# Side-chain substitutions in a minibinder for a MarR family regulator

The target was a MarR family winged helix-turn-helix transcriptional regulator from Actinomycetes.

Target sequence: MESNKDSSESIPGRTRTPATDAAQVVDDLVRVEVRLYSAIDARLRAAHGSGLGRFEQLRVVGDVPDCRVSDLVRVLAITVGAASKGVDRQVRDGLVRRTVNPADRRSSFLALTPEGRRLLDGMRPTYAAAGGELLDGAGLRERDLAAVADALAALRTHLEATASVRGHT

Starting minibinder, 64 residues: SKDDANKLAQLLVGKSFEQVLEDADGDADKAVEAFQKAVDADDSDDDNVPYRLKQLQSLIYLYA

Here is the predicted structure of the unmutated complex.
Amino acid sequence: MESNKDSSESIPGRTRTPATDAAQVVDDLVRVEVRLYSAIDARLRAAHGSGLGRFEQLRVVGDVPDCRVSDLVRVLAITVGAASKGVDRQVRDGLVRRTVNPADRRSSFLALTPEGRRLLDGMRPTYAAAGGELLDGAGLRERDLAAVADALAALRTHLEATASVRGHT
Amino acid sequence: SKDDANKLAQLLVGKSFEQVLEDADGDADKAVEAFQKAVDADDSDDDNVPYRLKQLQSLIYLYA
């Protein structure tokens, strides 16, 4: 990331700051996500023996009513193959179970087992603390963090709507 | 800087990021498709792999 200066220059006197470089914003989002993922993953593995990838899958299964593999695909933005393999692993490890979907017998519902619920509930405070510590380390003021949160929410909403219209992910 | 991309490429397929792009003739879509096929065929026990693939795909599109 290049230095970020919000200043006005003009002839004479006042000009608007240069427009934000959208390509740099996207580059920084990707780099931040890569590093944030690794840092949270390491803390989850250290505390619970399981990483962020498993946490994400268990959270979707636990939070989405009548959860199906397609919900993992939609929420986590991963392929059907990846979602199916992840579910198979969580079932094999005793964390998730499949139940009958009466509306479509070829599409199972997913639910946490008691062990899966216990692991997820244990990991949530670790995840929240890790996220908070990493964001606090950046020195952001509360109003700046709130503005970032609002911008990311708007971007996520827009991108999810675009993906729904195209029917591809 | 391509350090993150190199780490991810090494993790996923044991290659540098430059090698990944060269194997795909510089075509980002071809590289992403080949990685997705390789990850789909792999039975690794690592639940992070799909997310690492998404991370690498994002970097491929930034740098290709």

All structures and outcomes here were computed from predictions of the binding interface, and none was measured.

## 1. R52->L

In the binder's fourth helix, R52 rested against target Y37 and hydrogen-bonded to target S38. Substituting leucine weakened the modelled interaction, so arginine stayed. Leucine still touched Y37 but lost the hydrogen bond. Its shorter, branched side chain may suit this site less well than a long, flexible one.

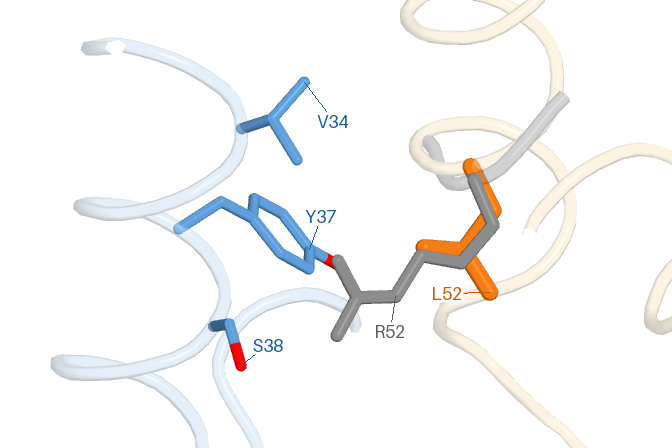
R52->L beside target V34, Y37 and S38, with the old side chain gray, the new one orange and target residues blue. Each close-up shows one of several predicted models, with close polar atoms joined by dashes; some don't hold up in repeat predictions, and the text doesn't count them.

## 2. D45->N

The binder's loop residue D45 lay against target R89. The asparagine variant ranked about the same and was set aside. It kept that contact and added a hydrogen bond to target R92, suggesting that a negative charge was dispensable here.

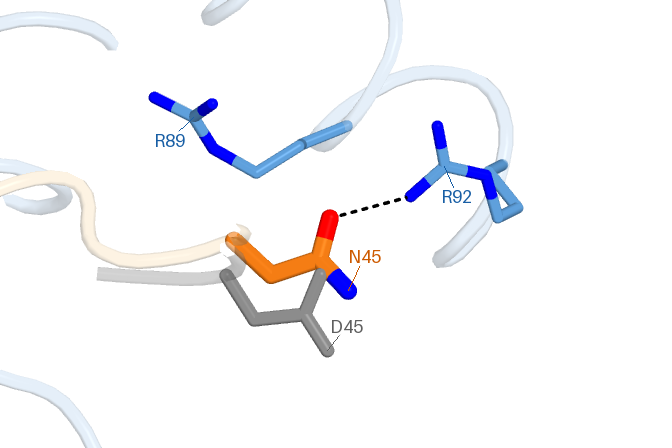
D45->N with target R89 and R92.

## 3. S44->D

In the same binder loop, S44 only grazed target R89. Aspartate left predicted binding essentially unchanged and was not kept. It brushed target K85 and R89, perhaps too lightly for the opposite charges to help. New contacts elsewhere, from binder D47 to target R89 and binder Q55 to target Y37, brought no net gain.

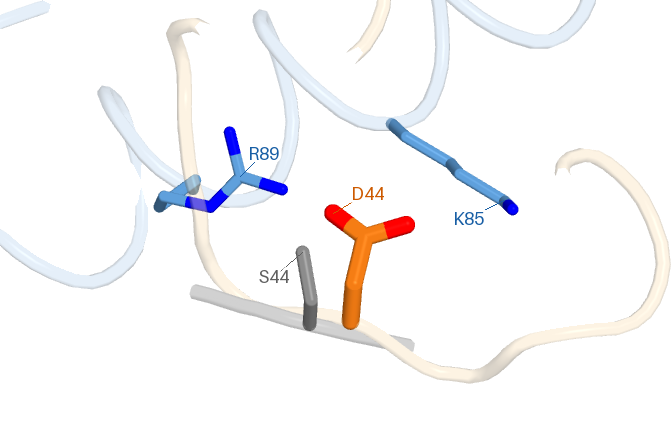
S44->D with target K85 and R89.

## 4. Y51->F

Y51, in the binder's fourth helix, sat against target Y37, G53 and I78. Phenylalanine was predicted to boost binding, and this variant became the best design so far.

The ring still met Y37 and G53, but exchanged I78 for target E56 and L76. Phenylalanine is tyrosine without the hydroxyl, a group that is costly to bury unless it finds a hydrogen-bond partner. Y51 had made no such bond to the target, so removing the hydroxyl probably let the ring settle more comfortably.

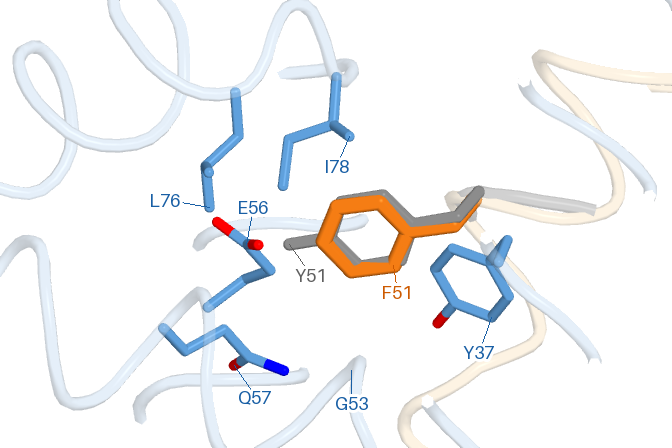
Y51->F among target Y37, G53, E56, Q57, L76 and I78.

## 5. N48->L

At the start of the binder's fourth helix, N48 leaned on target Y37 and hydrogen-bonded to Y37, D41 and the backbone of G53. Leucine brought a large predicted loss and was dropped.

It touched Y37 and D41 without those bonds. Binder L8 also lost contact with target V34, while binder D47 lost its packing against target R54 and its hydrogen bond to target Q57. Leucine is roughly asparagine's size, so the missing polar amide was the likely cause.

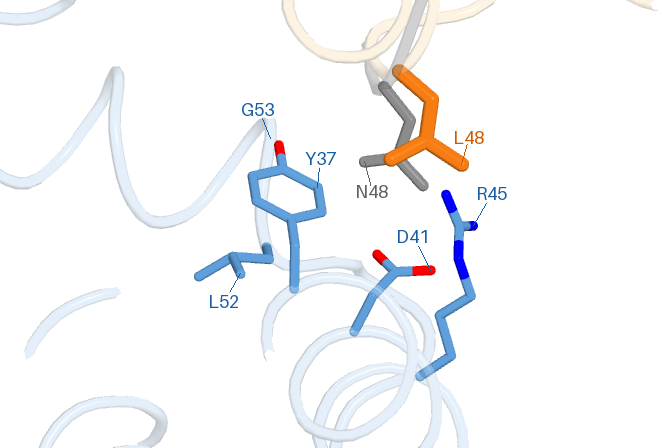
N48->L among target Y37, D41, R45, L52 and G53.

## 6. E22->K

E22, in the binder's second helix, had no consistent contact with the target. Reversing its charge with lysine made little difference to the ranking, and glutamate stayed. Lysine found no partner either, as expected for a position away from the interface.

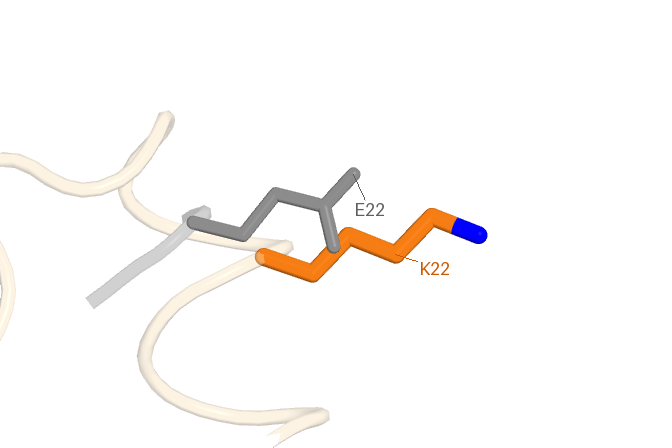
E22->K, with no target residue close enough to draw.

## 7. Q36->K

From the binder's third helix, Q36 made only glancing contact with target T79. The lysine variant ranked level with the best design so far and was not adopted. Even that light touch disappeared, suggesting it had contributed little.

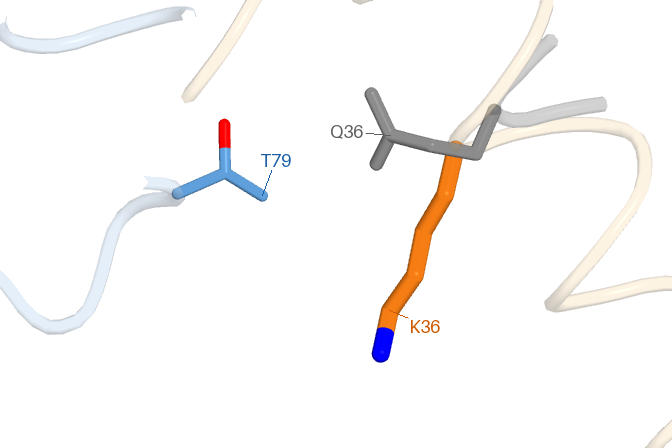
Q36->K with target T79.

## 8. D4->E

D4, in the binder's first helix, touched target V34 and formed a salt bridge with target R35. With glutamate, the modelled interaction was about as strong as before, so aspartate remained. The longer side chain kept V34 but lost the salt bridge, and binder L8 slipped off V34. The bridge may be worth little, as is common when water competes for the charges.

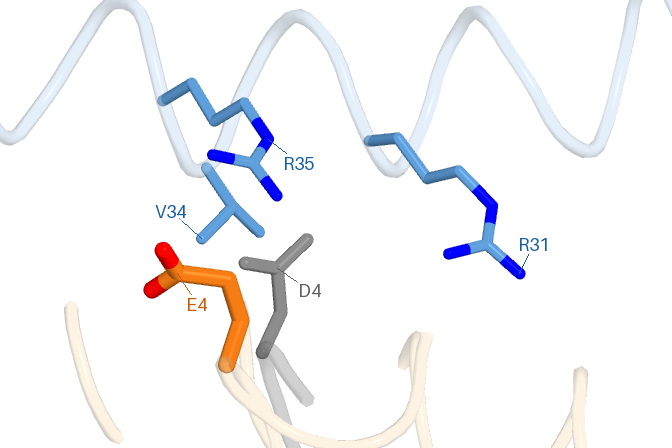
D4->E with target R31, V34 and R35.

## 9. N48->M

This variant put methionine in place of binder N48, the hydrogen-bond partner of target Y37, D41 and the G53 backbone. It ranked far worse, and asparagine was retained.

Methionine lay against target D41 and L52 but made none of those bonds. Binder D4 and L8 also lost their packing with target V34, as did binder R52 with target Y37. With both branched and flexible hydrophobic replacements faring badly, the site appeared to need an amide that can both donate and accept hydrogen bonds.

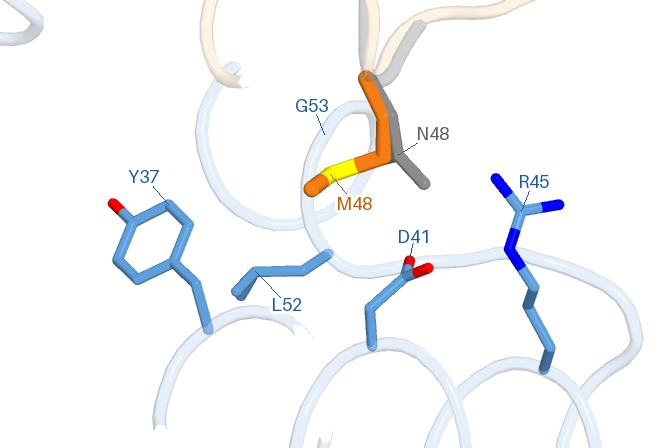
N48->M among target Y37, D41, R45, L52 and G53.

## 10. P50->R

P50, in the first turn of the binder's fourth helix, nestled against target I78 and A82. Arginine was predicted to diminish binding sharply and was rejected. The binder could no longer be placed reliably on the target, so there were no new contacts to interpret. A long, charged side chain probably fits this small hydrophobic patch poorly, and proline's rigidity may also help shape the start of the helix.

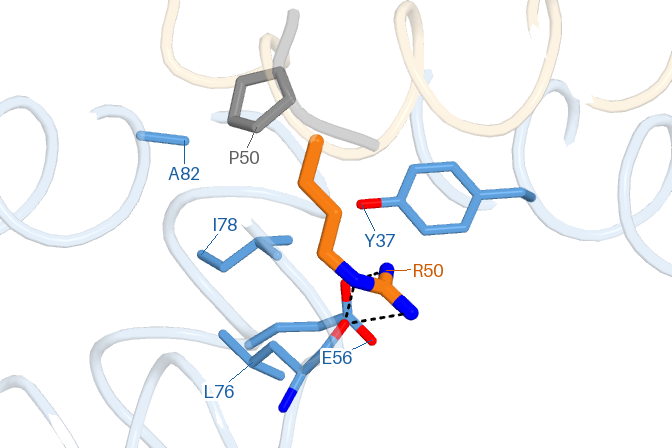
P50->R with target Y37, E56, L76, I78 and A82.

## 11. R52->G

Glycine removed the side chain through which binder R52 reached target Y37 and S38. The modelled interaction became much weaker, and the substitution was discarded. Glycine made no lasting contact with the target. It also favors helices poorly, so a loosened fourth helix may explain why the loss was larger than with leucine.

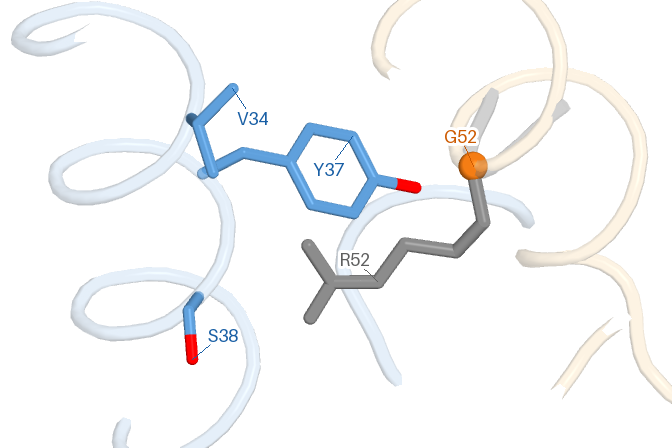
R52->G with target V34, Y37 and S38.

## 12. F35->A

F35, in the binder's third helix, had no regular partner on the target. Trimming it to alanine gave a predicted gain, and A35 joined F51 in the best design so far.

Alanine did not engage the target either, and a hydrogen bond from the backbone of binder D40 to target K85 was lost. The contacts therefore do not explain the gain. Removing a bulky ring may have shifted how the binder's helices sat together.

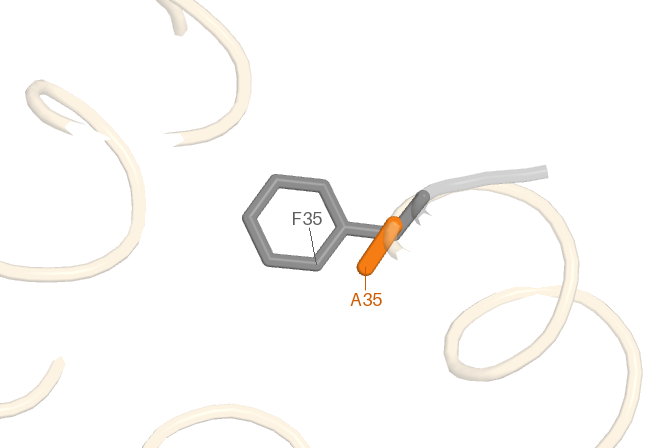
F35->A, with no target residue near enough to show.

## 13. S1->Q

At the binder's N-terminus, S1 hydrogen-bonded through its backbone to target R31. Glutamine produced no clear predicted gain or loss and was not carried forward. It only skimmed R31, suggesting that a bond from this probably mobile chain end mattered little.

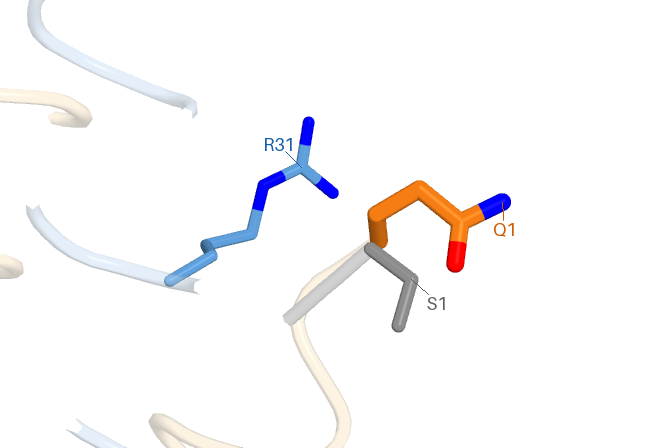
S1->Q with target R31.

## 14. L62->Y

Near the end of the binder's fourth helix, L62 rested on target D27 and V30. The tyrosine variant ranked worse, so leucine stayed. Tyrosine touched target V26 and D27 but left V30, and the salt bridge between binder D46 and target R45 was lost too. The larger ring may have fitted poorly beside V30 and nudged the binder out of position.

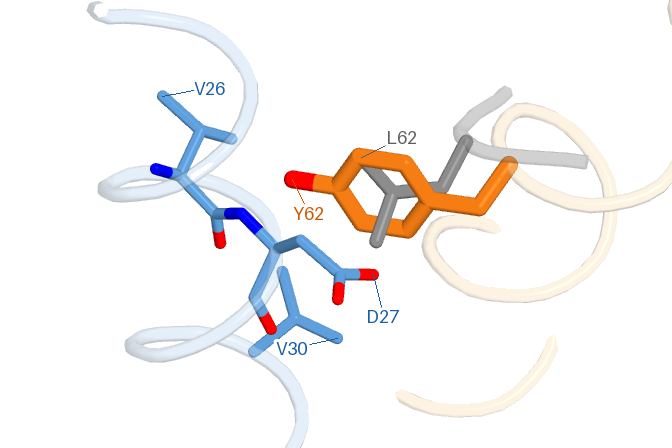
L62->Y with target V26, D27 and V30.

## 15. R52->M

Binder R52 still lay against target Y37 and hydrogen-bonded to target S38. Substituting methionine left the ranking about where it was, and arginine was kept.

Methionine held no consistent target contact, so lost contacts alone cannot explain the results with leucine and glycine. A long, unbranched, helix-friendly side chain may be what counts here, although each substitution was tested in a slightly different design.

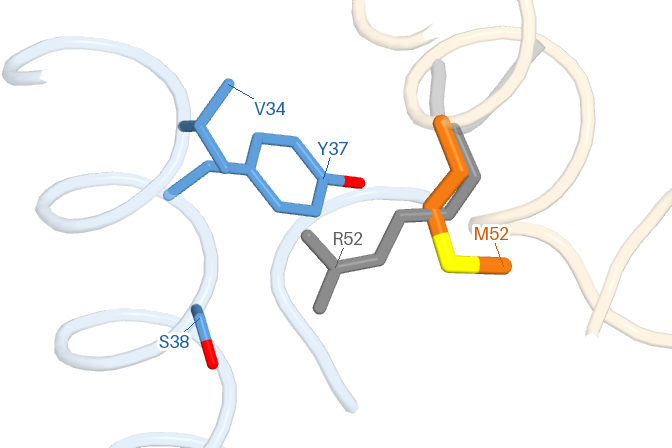
R52->M with target V34, Y37 and S38.

## 16. D45->K

In the best design so far, binder loop residue D45 touched target R89 and formed a salt bridge with target R92. Predicted binding hardly changed with lysine, which was not adopted. The bridge vanished and only a faint contact with R89 remained. Since negative, neutral and positive residues all fared similarly, this side chain can probably turn toward solvent at little cost.

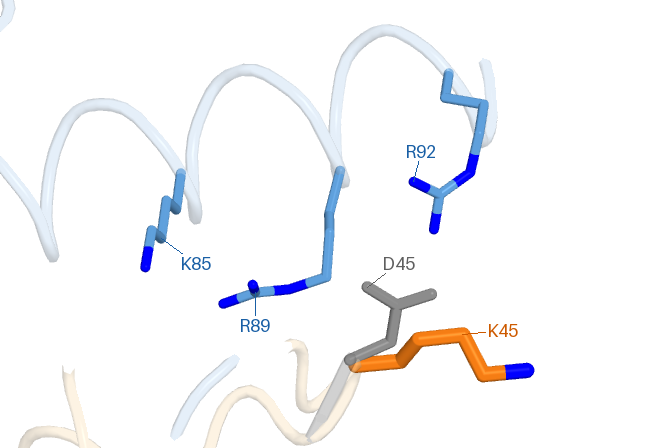
D45->K with target K85, R89 and R92.

## The best design overall

Final sequence: SKDDANKLAQLLVGKSFEQVLEDADGDADKAVEAAQKAVDADDSDDDNVPFRLKQLQSLIYLYA

This design carried Y51->F and F35->A. It ranked far better than the start, and its interface was predicted with confidence.

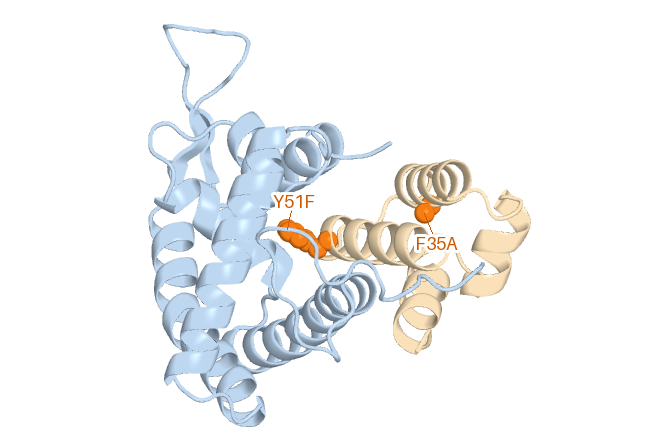
The final complex, with the target pale blue, the binder pale orange and the side chains from F35->A and Y51->F as orange spheres.

## What this target wants from a binder

The predictions favor an interface built around the binder's fourth helix. They prefer asparagine at 48 for hydrogen bonds to target Y37, D41 and the G53 backbone, and proline at 50 against target I78 and A82. At 51 they favor phenylalanine over tyrosine, and at 62 leucine over tyrosine beside target V30. Position 52 did best with a long, flexible arginine or methionine. Away from the interface, alanine outranked phenylalanine at 35 for reasons that remain uncertain.

Other modelled contacts were never tested by substitution. Binder D46 and D47 formed salt bridges with the target's arginines (D46 with R45, D47 with R54 and R89), while binder K54, Q55, S58, L59 and Y63 extended the contact along the helix. Binder positions 1, 4, 22, 36, 44 and 45 tolerated the substitutions tried, even when a salt bridge was lost.

The predictions argue most strongly against hydrophobic replacements for binder N48, arginine at 50 and glycine at 52, and more moderately against leucine at 52 and tyrosine at 62.